Client: What chemical problem does this site pose for a nanobody?

Consultant: The target is a 4'-phosphopantetheinyl transferase domain-containing protein from Dictyosteliaceae, and the site mixes oily, polar and charged groups across helices, strands and loops. A binder has to cover some of that surface without stranding groups that would rather face water. Every structure and outcome here comes from prediction, and none from experiment.

Client: These are the starting sequences, numbered sequentially rather than by an antibody scheme.

Target: MNKIFGIGNDIVKISRLESSFKRHGDKFLKRAFNEVEISIFKSLNPTASITESIDDNDNSELNNNNNNNNNNNNNNNNRGFEYLAGRWAAKESIYKAIGNQDRSKLNFQNIQILNESNGRPYVNLLETTESYFKELGINKIHLAISHDTDYAISNVILESNESTKN

Nanobody: EVQLVESGGGLVQPGGSLRLSCAASGRLSGLLLLGWFRQAPGKGRELVASIGYDGGSTYYPDSVEGRFTISRDNAKRMVYLQMNSLRAEDTAVYYCAALFVDSRGKYREYWGQGTQVTVSS

Co-folded model of the target and the binder:
């Protein structure tokens, strides 16, 4: 019988995530999300390119001329940011559940949140984060994500090898 | 239900080209994204190209930009990946994948079986 290694949850305000993207553009995405999640976001929100990166008089622009020239309500009605917020909440929940003190072994880009064909979200760990979970003895990650209005919530339960028999 | 079948993989020398094909069958209502992913031994899956089904927005990671091109033929229900200037690091199993949203708003992913691409001198 495995034991519960840890439990975590998180609530993310979708509009706050959107504001972070508007301020920092693709830098924000690449810092926290892997390429699969970014690709899905951009497909869900084809006008999600941002031409402003900061609010001082820096005149540099991100080269995002693909889709962000027009603001004609095609933010996809928050679907793209709803998607990202769920992923962010899931990663935060995992981070809280393990009590991580070694950031070099856990980063959000190595935590892929994908969906099964039945719609169930699941976690795919990459590279050093996968190795770190194995080192901790974590062998199951249970994930749930819900969205409502301007919020996404996630719950995570981590199970470990049976190492505390009584 | 959706089925994805890849073809076109094989052995190629560095600098060469391959064209992968993906035949999509089944009902495509709710389709959000078609893409090509690859998985090298010991690594996770990584995106190499995606195309939005609604208008053809494309995306490529830096590792393949300028070398790989995704395209589709809606009449034939085909998605293609043209791979040029291949390198040893492109060796992997390549998967066609589709992302859907169902009527309840849940995301669903479908994956093909994969086709091997080997770049070897």
């Amino acid at each position: 019988m495995n034991k519960i290694f840890g439990i975590g949850n998180d609530i993310v305000k979708i509009s706050r995530l959107e504001s972070s993207f508007k301020r920092h553009g693709d830098k924000f995405l690449k810092r926290a999300f892997n390429e699969v999640e970014i690709s899905i976001f951009k497909s869900l929100n084809p006008t999600a390119s941002i031409t402003e990166s900061i609010d001082d008089n820096d005149n540099s622009e991100l080269n995002n001329n693909n889709n962000n020239n027009n603001n004609n309500n095609n933010n996809n009605n928050n679907r793209g940011f709803e998607y990202l917020a769920g992923r962010w909440a899931a990663k935060e929940s995992i981070y809280k559940a393990i009590g991580n003190q070694d950031r070099s072994k856990l980063n959000f880009q190595n935590i892929q949140i994908l969906n099964e064909s039945n719609g169930r979200p699941y976690v795919n760990l990459l590279e050093t984060t996968e190795s770190y979970f194995k080192e901790l003895g974590i062998n199951k990650i249970h994930l749930a994500i819900s969205h409502d209005t301007d919020y996404a919530i996630s719950n995570v339960i981590l199970e470990s090898n049976e190492s505390t028999k009584n | 239900e959706v089925q994805l079948v890849e073809s076109g993989g094989g052995l190629v020398q560095p600098g060469g080209s391959l064209r992968l094909s993906c035949a999509a069958s089944g009902r495509l209502s709710g389709l959000l994204l078609l893409g090509w992913f690859r998985q090298a031994p010991g690594k996770g899956r990584e995106l190499v190209a995606s195309i939005g089904y609604d208008g053809g927005s494309t995306y490529y990671p830096d590792s393949v930009e300028g070398r790989f091109t995704i395209s589709r033929d809606n009449a034939k229900r085909m998605v293609y990946l043209q791979m040029n200037s291949l390198r040893a690091e492109d060796t992997a199993v390549y998967y066609c994948a589709a992302l859907f949203v169902d009527s309840r708003g849940k995301y669903r992913e479908y994956w093909g079986q994969g086709t091997q691409v080997t770049v070897s001198s």

Each step edits the nanobody and is compared with the baseline, the best design so far. What does Glu109 to Lys in CDR3 do?

Consultant: Predicted affinity is lower. Neither the starting design nor this variant settles into a reliable binding position, so no contact explains the drop.

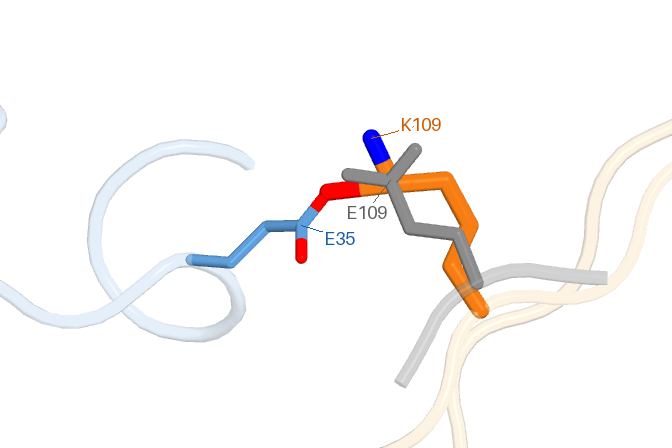
Glu109 to Lys near target Glu35, with the old binder overlaid on the new pose, the old side chain gray, the new one orange and target residues blue. Throughout, dashed lines are the polar contacts of just the one model drawn; the discussion ignores those that don't recur across predictions.

Client: And Tyr59 to Lys in CDR2?

Consultant: That is computed to be unfavorable. A flexible cation replaces an aromatic ring, but placement stays uncertain and the cause is unclear.

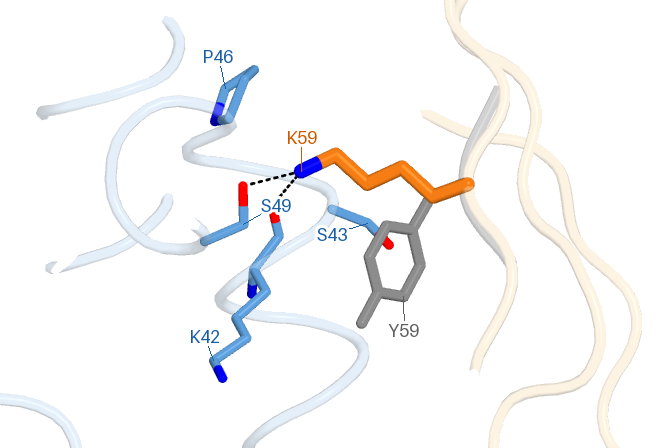
Tyr59 to Lys, with the old binder overlaid, near target Lys42, Ser43, Pro46 and Ser49.

Client: What about Tyr107 to Glu in CDR3?

Consultant: Predicted affinity falls. Trading the ring for an acid still yields no dependable arrangement to interpret.

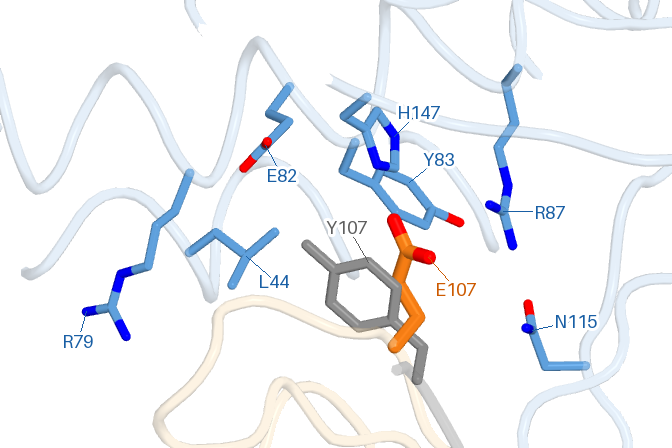
Tyr107 to Glu, with target Leu44, Arg79, Tyr83 and Asn115.

Client: Back at position 109, Glu109 to Gly?

Consultant: Predicted affinity is far higher, and this becomes the baseline. The nanobody now has a defined position, with Gly109 hydrogen bonding backbone to backbone along the target's Asn115, Glu116 and Ser117. Since lysine did not help, the likely benefit is glycine's small size and flexibility, which could let the main chains meet.

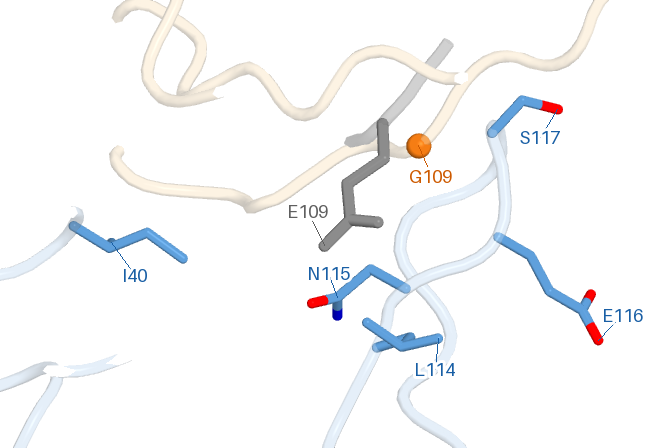
Glu109 to Gly, with target Leu114, Asn115, Glu116 and Ser117.

Client: How does Tyr107 to Phe fare?

Consultant: It is computed to be unfavorable. Both rings rest against the target's Leu44, Tyr83 and Asn115, so the local contacts offer no explanation. Elsewhere, binder Tyr59 loses touch with target Val36, which may contribute.

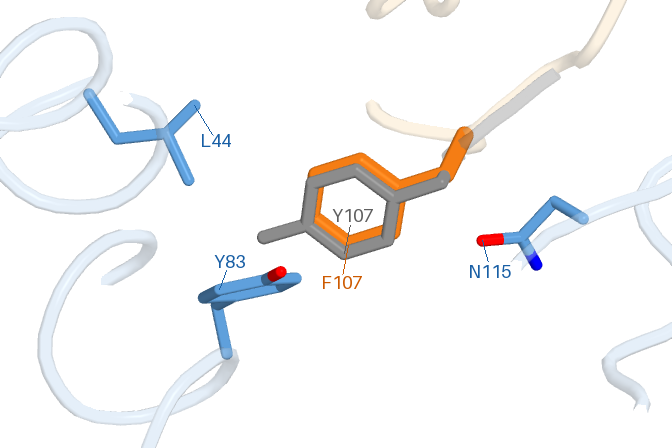
Tyr107 to Phe, with the old binder overlaid, beside target Leu44, Tyr83 and Asn115.

Client: And Leu32 to Asp in CDR1?

Consultant: Predicted affinity is far lower. Leucine lies against target Leu44, whereas with aspartate the complex loses its defined arrangement. Burying an acid against an oily side chain probably costs it water without supplying a partner.

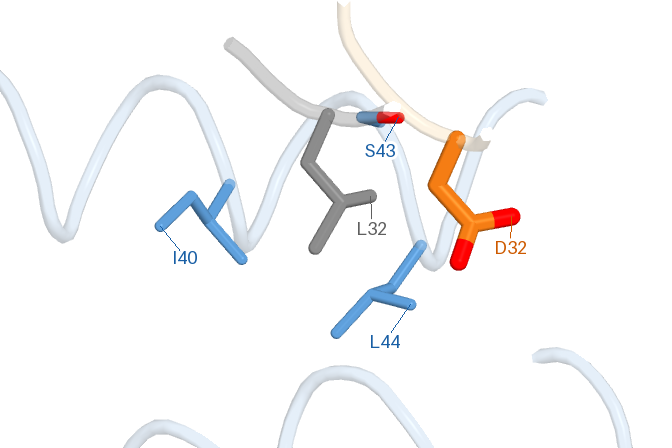
Leu32 to Asp, with target Ile40, Ser43 and Leu44.

Client: What happens with Gly105 to Asp in CDR3?

Consultant: The edit is computed to be unfavorable. Glycine only grazes target Arg79, while aspartate forms a salt bridge to it and contacts target His147, including a backbone hydrogen bond. But the nanobody shifts. Despite new contacts with the target's Ser39, Ser43 and Gln112, binder Leu33 and Tyr59 leave target Val36, and binder Phe37 leaves target Leu114. That lost hydrophobic contact may outweigh the charge pair.

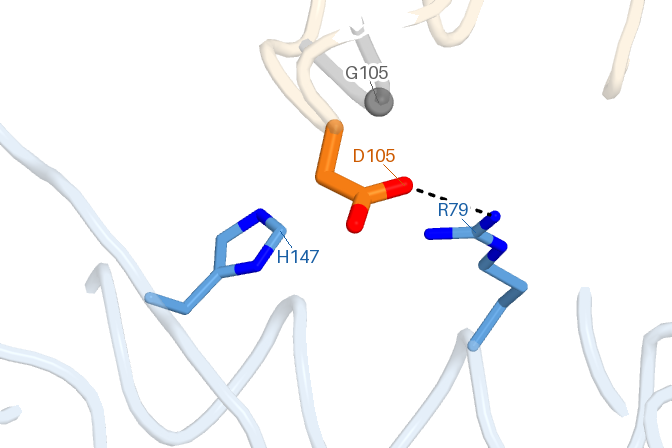
Gly105 to Asp, with the old binder overlaid, beside target Arg79 and His147.

Client: Arg104 to Lys, in the same loop?

Consultant: Predicted affinity is essentially unchanged, so arginine stays. Neither cation touches the target consistently. A backbone hydrogen bond appears between binder Leu32 and target Ser43, without evident benefit.

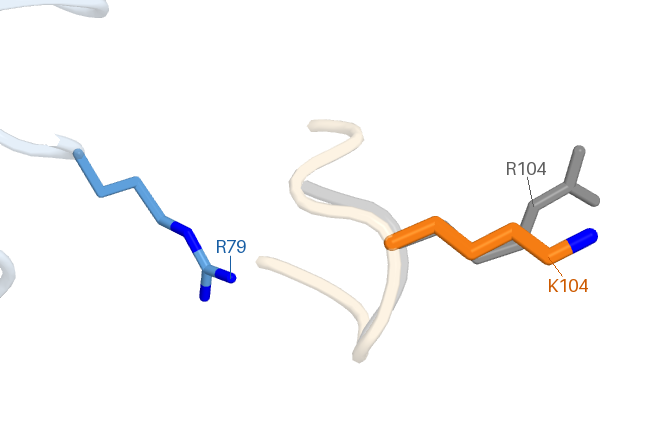
Arg104 to Lys, with target Arg79.

Client: What does Tyr59 to His give?

Consultant: Higher predicted affinity, and histidine is carried forward. Tyrosine leans on the target's Glu35 and Val36, while the smaller histidine sits against Glu35 and hydrogen bonds to it. Binder Phe37 moves from target Leu114 to Val36, and the Leu32 bond to target Ser43 appears. A compact polar group may suit this spot, though the gain could come from the wider adjustment.

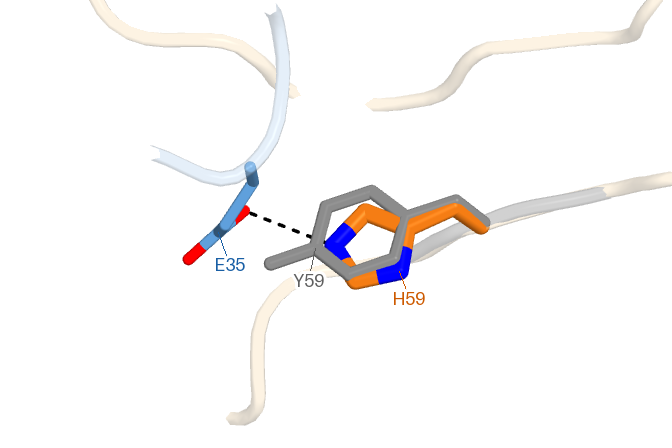
Tyr59 to His, with target Glu35.

Client: And Tyr107 to Phe on this baseline?

Consultant: This time it is computed to be neutral, and tyrosine stays. Either residue contacts the target's Leu44, Tyr83 and Asn115 and makes a backbone hydrogen bond to Asn115. The hydroxyl seems dispensable here, though removing it helps in neither setting.

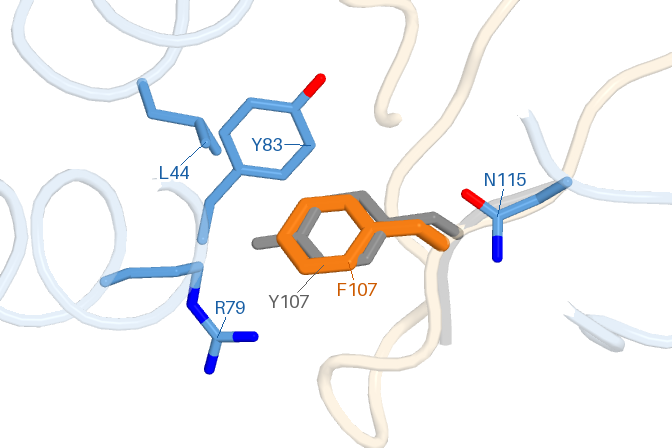
Tyr107 to Phe, with target Leu44, Arg79, Tyr83 and Asn115.

Client: How about Gly52 to Tyr in CDR2?

Consultant: That is computed to be strongly unfavorable. Glycine has no consistent target contact, yet with tyrosine the nanobody can no longer be placed reliably. The ring may crowd the interface or distort CDR2, but the contacts cannot say.

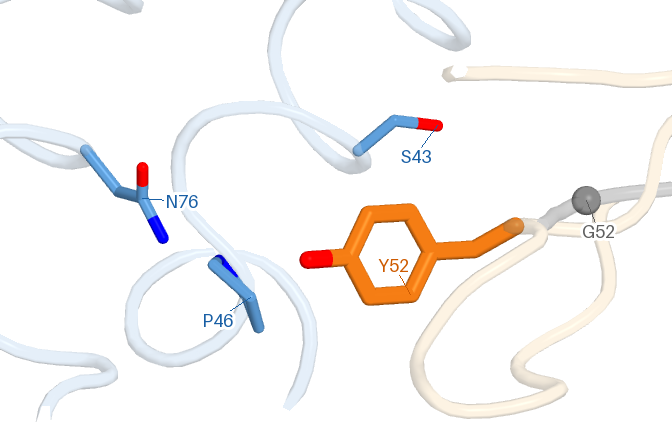
Gly52 to Tyr, with target Ser43, Pro46 and Asn76.

Client: Tyr107 to Arg?

Consultant: Predicted affinity drops sharply. The ring's contacts with the target's Leu44, Tyr83 and Asn115 give way to an uncertain placement. With glutamate also unfavorable earlier, this position appears to prefer an uncharged aromatic.

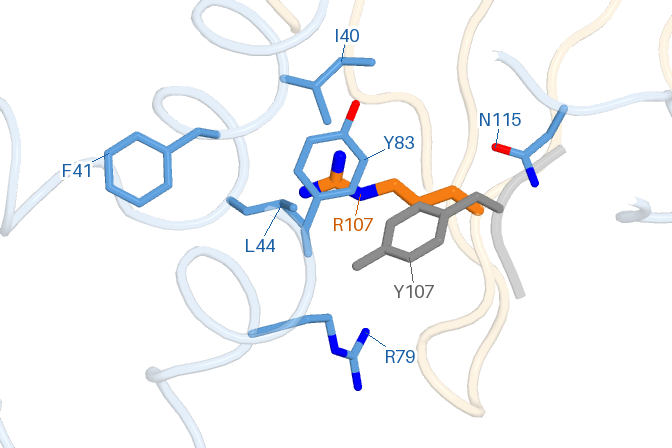
Tyr107 to Arg, overlaid on the earlier pose, with target Leu44, Arg79, Tyr83 and Asn115.

Client: What of Val101 to Tyr in CDR3?

Consultant: Predicted affinity stays about level, so valine remains. Valine just brushes the target's Leu44 and Arg79, while tyrosine presses against both and hydrogen bonds to Arg79. Binder Glu46 also comes near target Glu127, and their repulsion might offset the added contact.

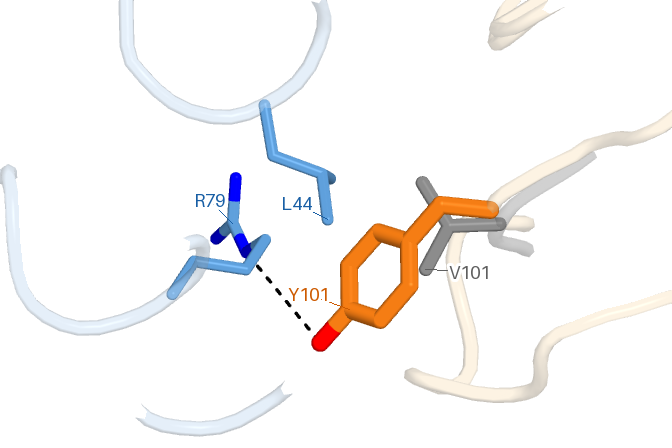
Val101 to Tyr, with target Leu44 and Arg79.

Client: And Leu32 to Phe?

Consultant: It is computed to make little difference and is not kept. Phenylalanine retains the target's Ile40 and Leu44 and the backbone bond to Ser43, but no longer lies against that serine. Contacts with target Glu35 and Ser39 appear elsewhere, while binder Arg45 loses its backbone bond to target Asn124. Given the aspartate result, oiliness seems to matter more than exact shape.

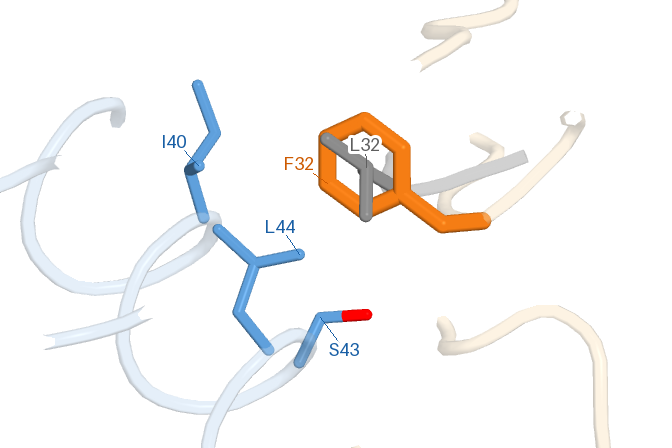
Leu32 to Phe, with target Ile40, Ser43 and Leu44.

Client: What does Leu99 to Phe do in CDR3?

Consultant: It is computed to be favorable and joins the baseline. Leucine touches target Ile40, whereas phenylalanine also reaches Leu114, plausibly linking oily groups on a helix and a strand. The nanobody shifts: its Leu33 meets target Ser39, its Trp111 trades target Leu114 for a hydrogen bond to Tyr122, and its Glu46 nears target Glu127. The hydrogen bonds from His59 to target Glu35 and from Tyr107 to target Asn115 disappear, so neither looks essential.

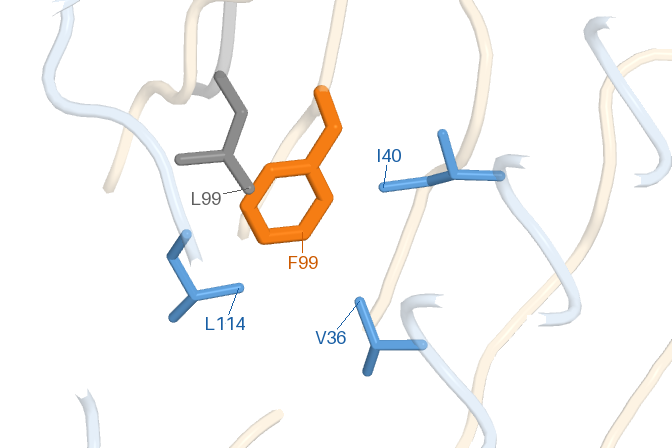
Leu99 to Phe, with target Val36, Ile40 and Leu114.

Client: And His59 to Asn?

Consultant: Predicted affinity hardly moves, and histidine stays. Both touch target Glu35, and asparagine restores the hydrogen bond, while binder Val101 loses target Arg79. Either compact polar residue seems to serve.

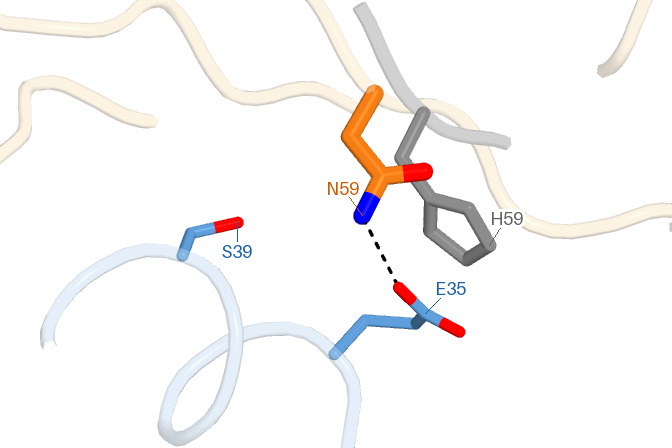
His59 to Asn, with target Glu35 and Ser39.

Client: What about Phe99 to Trp?

Consultant: Predicted affinity is lower. Tryptophan keeps target Ile40 but loses Leu114, and the nanobody shifts, breaking backbone hydrogen bonds from its Gly42 and Gly44 to the target's Lys134 and Glu130, respectively. The larger ring probably overfills the space.

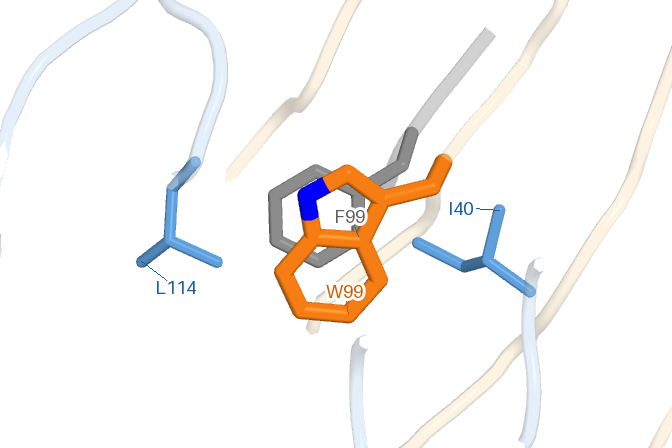
Phe99 to Trp, with target Ile40 and Leu114.

Client: And Gly30 to Asn in CDR1?

Consultant: That is computed to be unfavorable. Neither residue holds a target contact, so the interface does not explain it. The loop may need glycine's flexibility.

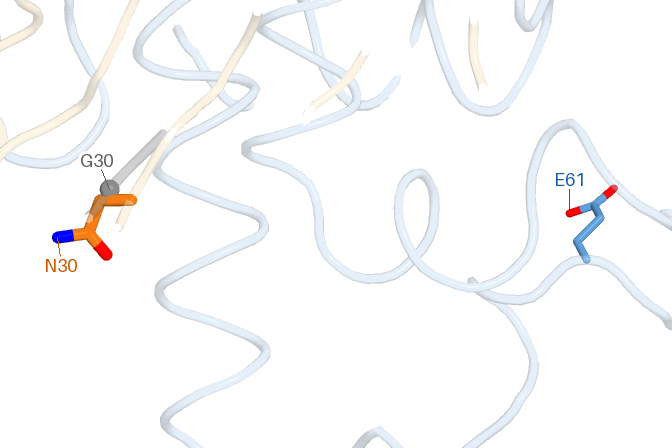
Gly30 to Asn, with target Glu61.

Client: Which design comes out best?

Consultant: The one carrying Glu109 to Gly, Tyr59 to His and Leu99 to Phe. Its predicted affinity is far higher than the start's, and its interface is modelled with confidence.

Final nanobody: EVQLVESGGGLVQPGGSLRLSCAASGRLSGLLLLGWFRQAPGKGRELVASIGYDGGSTHYPDSVEGRFTISRDNAKRMVYLQMNSLRAEDTAVYYCAAFFVDSRGKYRGYWGQGTQVTVSS

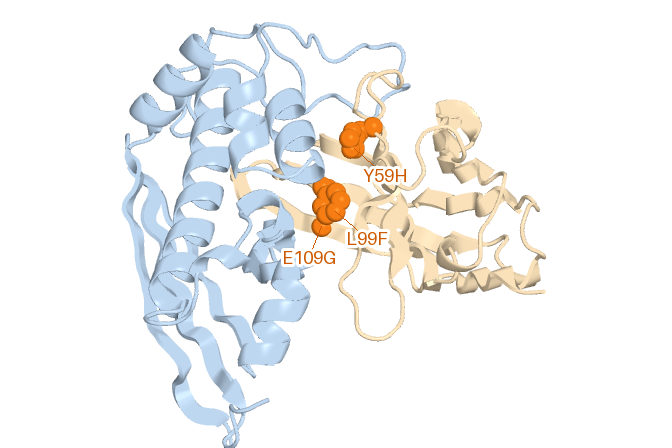
The final complex, with the target pale blue, the binder pale orange and side chains that differ from the start as orange spheres.

Client: So what does this target want from a binder?

Consultant: The predictions favor glycine at binder position 109, whose backbone pairs with the target's Asn115 to Ser117, and hydrophobic cover for the nearby helical surface. That means leucine or phenylalanine at 32 against target Ile40 and Leu44, phenylalanine at 99 between target Ile40 and Leu114, and an aromatic, preferably tyrosine, at 107 against target Leu44, Tyr83 and Asn115. Position 59 suits histidine or asparagine beside target Glu35. Binder Leu33, Phe37 and Leu47 cover target Val36, and Tyr53 meets target Ser43, Ser49 and Thr51, though no edit tests those positions.

The predictions disfavor charge at 32 or 107, a long charged side chain at 109, tryptophan at 99, and the replacements tried for the glycines at 30, 52 and 105. An extra salt bridge or hydrogen bond is not enough on its own to raise predicted affinity, especially if the hydrophobic contacts are disturbed.